Mutations in a minibinder against a bacterial DUF1573 domain-containing protein

Target sequence: MKSIMTMFVIASLAFSASAQDAKKTEKGKKQPTEKAAKSQKQTQPITFKTLVIDRPNIAYGADETFTFEFKNTGKTPIIISNVQTSCGCTTADKPSEPVQPGKSSKISVKYDTKRVGDFTKTITVTTNVGDPVVLTIKGKVAPDGGSTAPTAPAH

Starting binder: SAEELEEMEMIVQYYINMLKMMGEYLEDRIAKNGGKGSEEDRQMIQALEDMIVALQIMLQKLRKRRRAQ

All structures and binding outcomes here were predicted by computation, and none was measured.

Trial 1 made E27G in the starting binder, the first template, and the predicted interface was far worse. Glu27, on the binder's first helix, had formed salt bridges with target Arg115 and Lys121, and without it no reliable pose emerged. Glycine removed the charge that suited this basic pair and may also have loosened the helix.

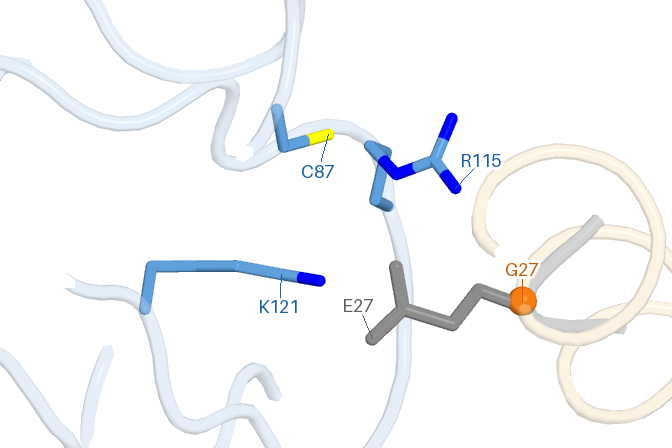
E27G laid onto the template's pose near target Cys87, Arg115 and Lys121, with the old side chain gray, the new residue orange and target residues blue. These views use one predicted model apiece and draw its polar contacts as dashes; the text goes by what most predictions agree on, which may be fewer bonds.

In trial 2, with E24L/G35S, the binder was predicted to grip the target less well than the template. Binder Glu24, on the first helix, had rested against target Cys87 and hydrogen-bonded to the Gly88 backbone, which a leucine side chain cannot do. Gly35, in the binder's loop, had only grazed target Val116 and Gly117. The variant's placement was uncertain, and either mutation could have been responsible.

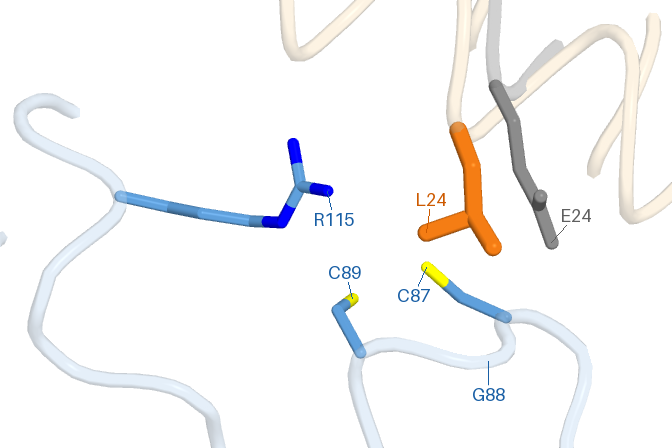
E24L with target Cys87, Gly88, Cys89 and Arg115.

Upon A31D/Q46Y in trial 3, the complex was expected to form far less readily. Binder Ala31, on the first helix, had brushed target Val116, and Gln46, on the second, had brushed target Thr120. No dependable pose remained. A charge beside valine or a bulky ring beside threonine might have fitted poorly, but the two effects were not separated.

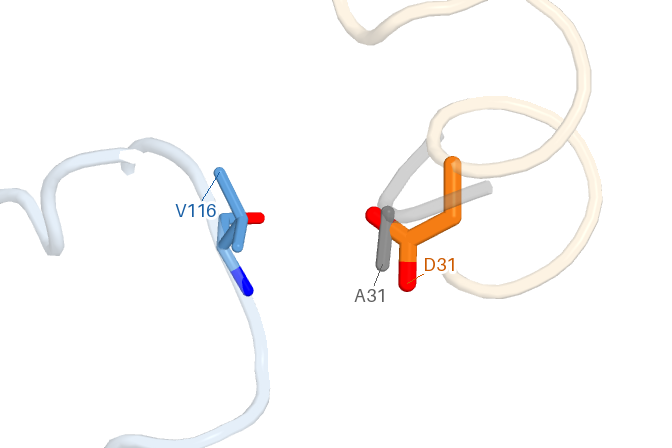
A31D laid onto the template's pose beside target Val116.

Trial 4, E27I, gave a computed interface far poorer than the template's, again with no settled pose. Isoleucine supplied bulk that glycine lacked, but it could no more pair with target Arg115 and Lys121. The two results together suggested that binder position 27 needed its negative charge.

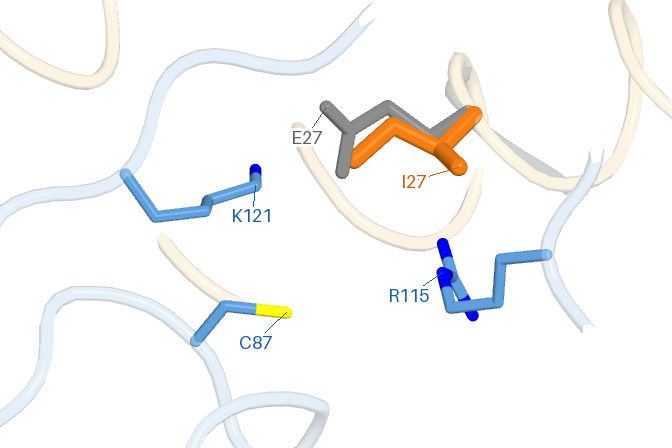
E27I laid onto the template's pose near target Cys87, Arg115 and Lys121.

With I52Q in trial 5, the modelled grip weakened. Ile52, on the binder's second helix, had lain against Ser86 in a target loop, and the glutamine variant could not be placed with confidence. Although serine is polar, a firm hydrophobic neighbor seemed to serve it better than a flexible amide.

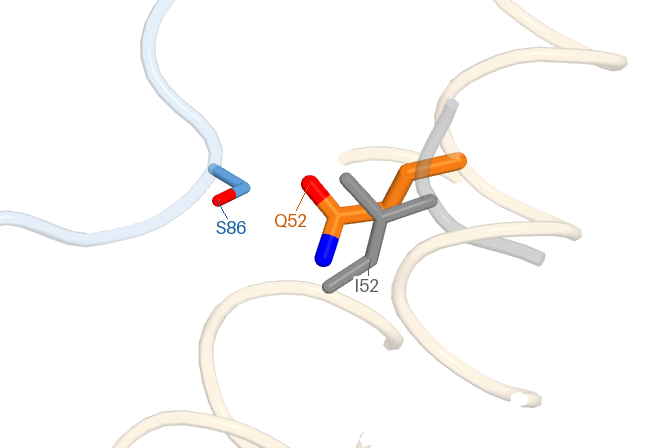
I52Q with target Ser86.

After I57L in trial 6, the complex was predicted to form about as readily as before. Ile57, on the binder's second helix, had made only glancing contact with target Thr124 and Val134, whereas leucine settled against target Pro132. Either hydrophobic shape apparently suited this spot, and the template kept isoleucine.

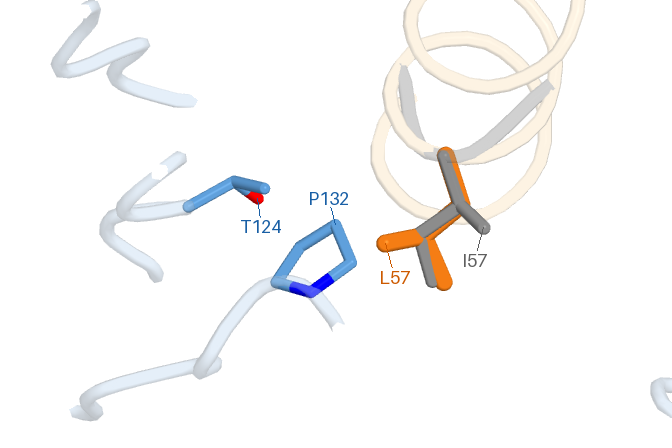
I57L with target Thr124 and Pro132, the old binder laid onto the new pose.

For E24Q/E40D in trial 7, the predicted interface was worse than the template's, and the pose was uncertain. Glutamine kept the size of binder Glu24, beside target Cys87 and Gly88, but dropped its charge. Glu40, on the binder's second helix, had no lasting target contact. Both replacements of Glu24 had thus fared worse, hinting that the acid helped in this template, though neither was tested alone.

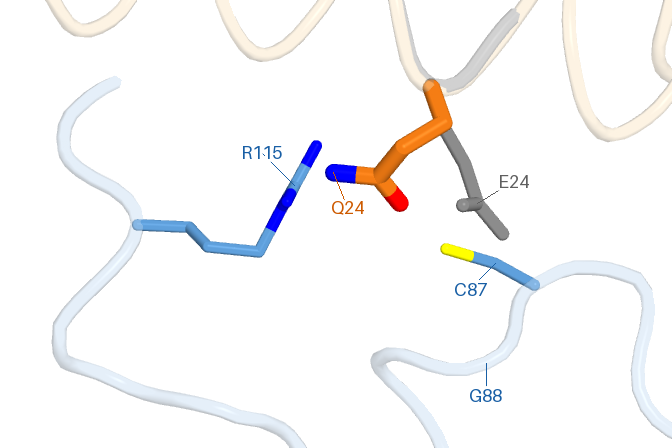
E24Q laid onto the template's pose near target Cys87, Gly88 and Arg115.

With G35S/V53Q in trial 8, the binder was expected to hold the target far more weakly, and no credible pose was found. Val53, on the binder's second helix, had nestled against Thr122 and Val134 on the target's strands, where the longer glutamine may not have fitted. The loop mutation near target Val116 and Gly117 could also have contributed.

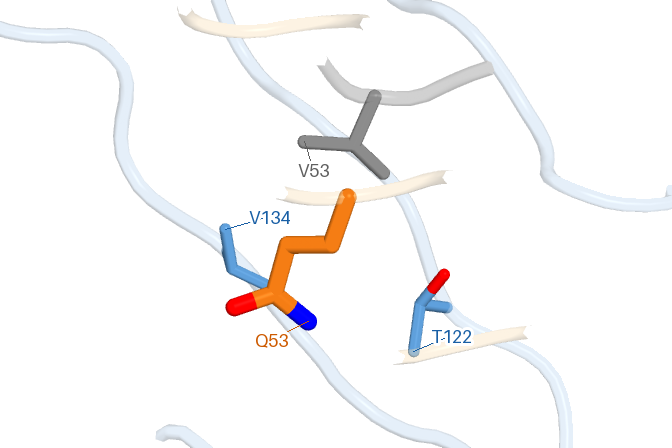
V53Q with target Thr122 and Val134.

Upon A31S in trial 9, the modelled complex formed more readily. Where binder Ala31 had just reached target Val116, serine pressed against Arg115 and Val116 and hydrogen-bonded to the Val116 backbone. A small hydroxyl probably suited this loop because it could reach the main chain while adding little bulk. This variant became the template.

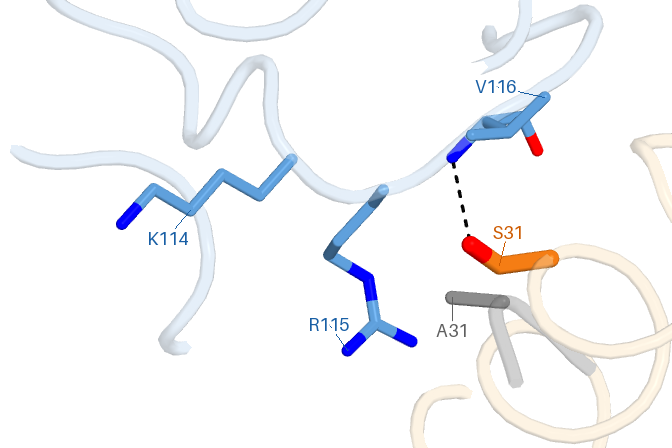
A31S with target Lys114, Arg115 and Val116.

Trial 10, G35H, left the predicted interface far worse than the new template's, with no trustworthy pose. The faint contacts of binder Gly35 with target Val116 and Gly117 did little to explain so large a loss. The binder's loop may have needed glycine's backbone freedom or lacked room for a side chain, which would also fit both G35S variants.

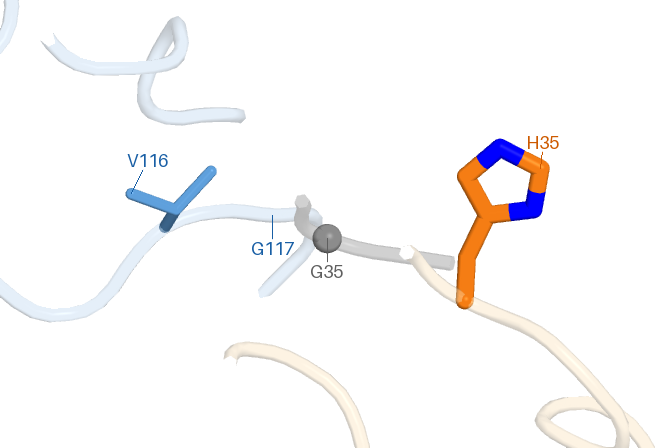
G35H laid onto the template's pose near target Val116 and Gly117.

With M22L/E49D in trial 11, the computed grip was weaker. Binder position 22 had no steady target contact with either side chain. Glu49, on the second helix, had hydrogen-bonded to target Ser86 and both leaned on and formed a salt bridge with Lys121. Aspartate kept only the salt bridge, while the pose shifted and binder Ser31 gained a hydrogen bond to the target Lys114 backbone. Glutamate's extra reach probably mattered, although M22L was not ruled out.

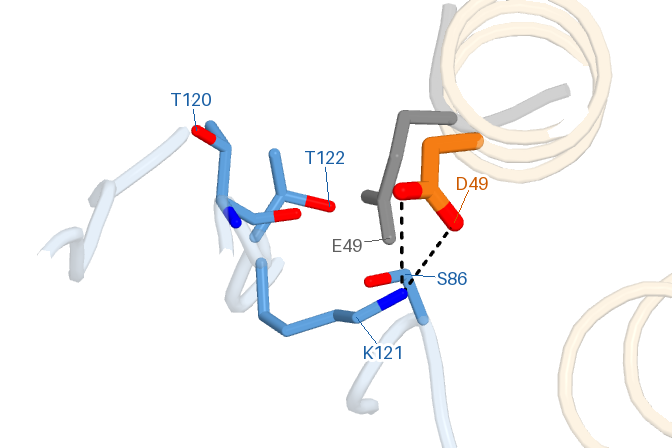
E49D with target Ser86, Thr120, Lys121 and Thr122.

After V53T/K61R in trial 12, the complex was expected to form far more readily. Binder Thr53, similar in shape to valine, kept the packing against target Thr122 and Val134 and added a hydrogen bond to Thr122. Further along the second helix, Arg61 made a salt bridge with target Asp131, where lysine had made no stable contact. Binder Ile57 also closed onto target Val134. Each mutation added a plausible polar pairing, so neither could take sole credit, and both entered the template.

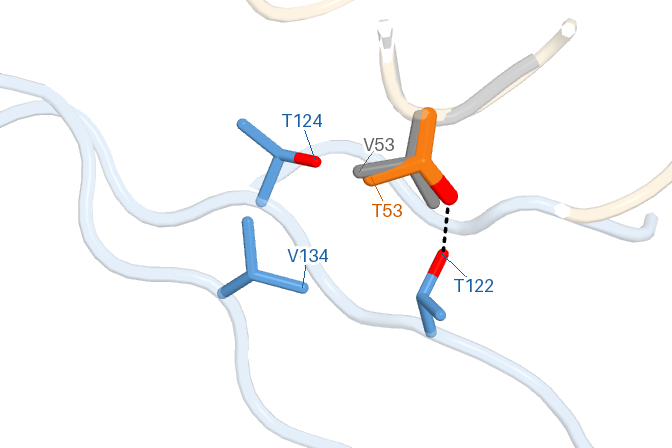
V53T with target Thr122, Thr124 and Val134, the old binder laid onto the new pose.

For K20Q/G23Q in trial 13, both on the binder's first helix, the predicted interface was better than the template's. Lys20 had hydrogen-bonded to the target Thr85 backbone and rested on Ser86, while Gln20 bonded to the Ser86 backbone instead. Gln23 hydrogen-bonded to target Lys121, which glycine had not engaged. Neutral amides may have suited this basic neighborhood, and replacing glycine may have steadied the helix.

Elsewhere, binder Gln60 gained packing against target Asn82, and binder Lys64 bonded to the target Gly130 backbone. Binder Glu24 lost its contacts with target Cys87 and Gly88, and binder Gln56 lost its bond to target Thr124, so those interactions appeared dispensable here. The two mutations were carried forward together.

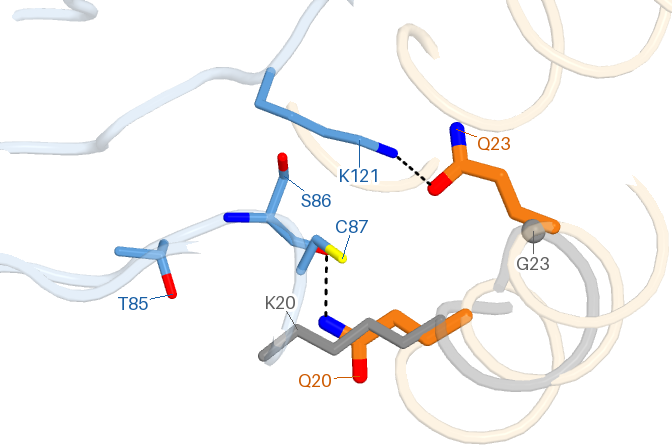
K20Q/G23Q with target Thr85, Ser86, Cys87 and Lys121.

With E7R/Q56N in trial 14, the binder was predicted to grip about as well as the template. Binder position 7 stayed clear of the target. Gln56, on the second helix, had lain against target Gln84 and bonded to the Thr85 backbone, but the shorter asparagine only skimmed these and Ser86 and Thr124. Binder Gln60 lost its packing on target Asn82. New contacts may have compensated, as binder Glu49 met target Thr120 and binder Lys64 bonded to the target Thr127 backbone. The template was retained.

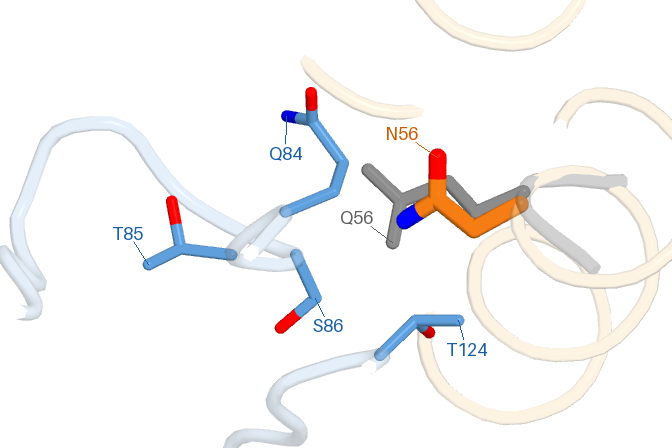
Q56N with target Gln84, Thr85, Ser86 and Thr124.

Upon I11E/R42S in trial 15, the modelled complex formed about as readily, and neither mutation was kept. Binder position 11 had no persistent contact before or after. Arg42, on the second helix, had formed a salt bridge with target Asp118 in the starting binder but by now scarcely reached it, so serine probably gave up little. Binder Gln60 again stopped packing on target Asn82.

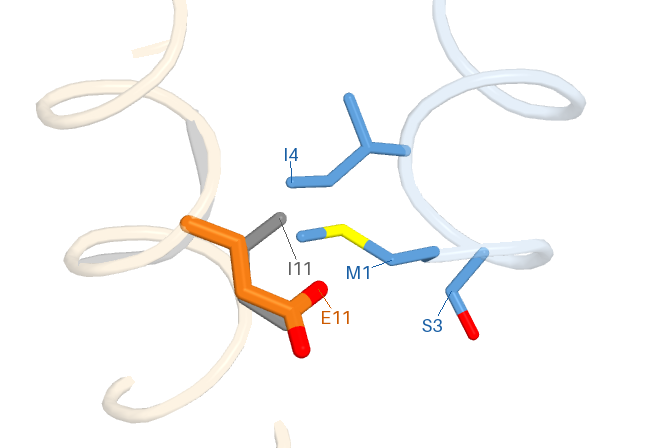
I11E with target Met1, Ser3 and Ile4, the old binder laid onto the new pose.

Trial 16, L19F, gave a computed interface about equal to the template's and was not carried forward. Neither side chain at this position on the binder's first helix steadily touched the target, which probably explained the tolerance. The packing of binder Gln60 on target Asn82 dropped out once more at no evident cost.

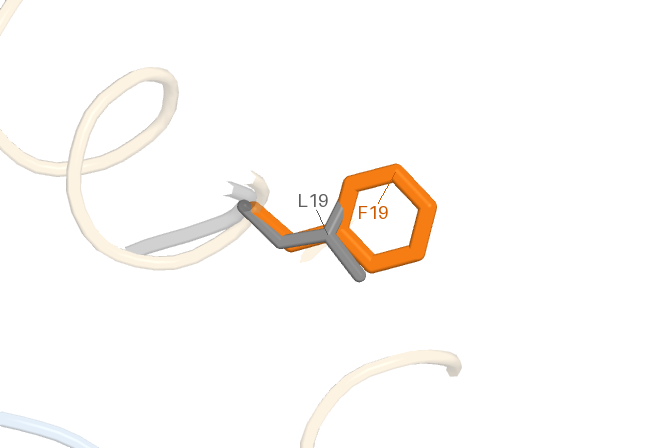
L19F, with no target residue close enough to be drawn.

With S31Y/Q60Y in trial 17, the predicted grip was far weaker. Binder Tyr31 traded serine's contacts with target Val116 for packing and a backbone hydrogen bond at Lys114, while still touching Arg115. Binder Gln60 had hydrogen-bonded to target Asn82 and Thr126, whereas Tyr60 lay against Thr126 and Pro132 and bonded to the Gly130 backbone.

The pose shifted. Binder Glu49 gained packing on target Thr122 and binder Gln56 regained its bond to target Thr124. However, binder Thr53 and Ile57 lost their packing on target Thr122 and Val134, respectively, and binder Arg61 lost its salt bridge to target Asp131. One or both rings probably pushed the binder out of its better fit.

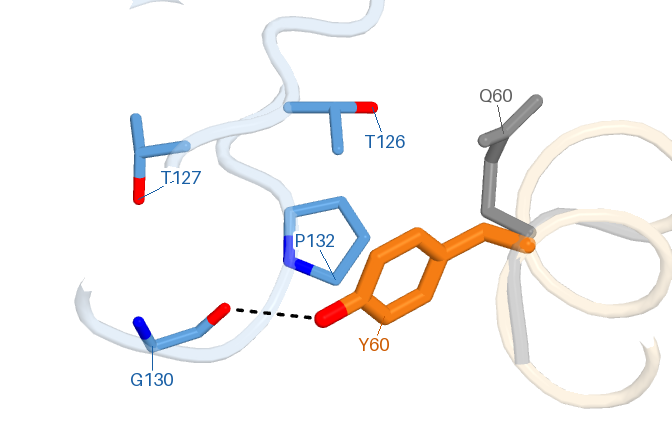
Q60Y with target Thr126, Thr127, Gly130 and Pro132, the old binder laid onto the new pose.

The best design was the template from trial 13, carrying K20Q/G23Q/A31S/V53T/K61R. It had a confidently modelled interface and was predicted to bind far better than the starting binder.

Final binder: SAEELEEMEMIVQYYINMLQMMQEYLEDRISKNGGKGSEEDRQMIQALEDMITALQIMLQRLRKRRRAQ

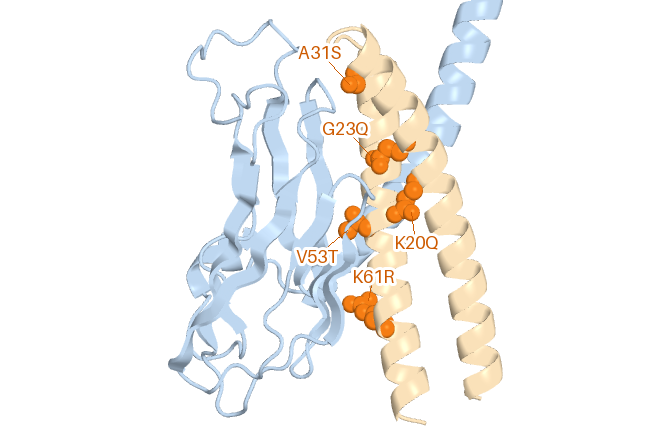
The final complex, with the target pale blue, the binder pale orange and side chains that differ from the start as orange spheres.

Overall, the predictions favored a largely polar interface built around the target's Arg115 and Lys121, with glutamate at binder position 27 bridging both and full-length glutamate at 49 reaching Lys121, Ser86 and Thr122. On the first helix, they favored serine at 31 for the target Val116 backbone and, as a pair, glutamines at 20 and 23 for the target Ser86 backbone and Lys121. On the second helix, they favored hydrophobic Ile52 against target Ser86, isoleucine or leucine at 57 and, again as a pair, compact Thr53 against target Thr122 and Val134 with Arg61 opposite target Asp131. Binder Gln60 and Lys64 added hydrogen bonds to target Asn82, Thr126 and the Gly130 backbone, while position 56 appeared to accept either amide.

The clearest things to avoid, on these predictions, were removing the acid at binder position 27, putting glutamine at 52 and replacing the loop's Gly35 with a bulky residue. Paired mutations also cautioned, less conclusively, against replacing Glu24, shortening Glu49, lengthening position 53, placing aspartate at 31 and introducing tyrosine at 31, 46 or 60.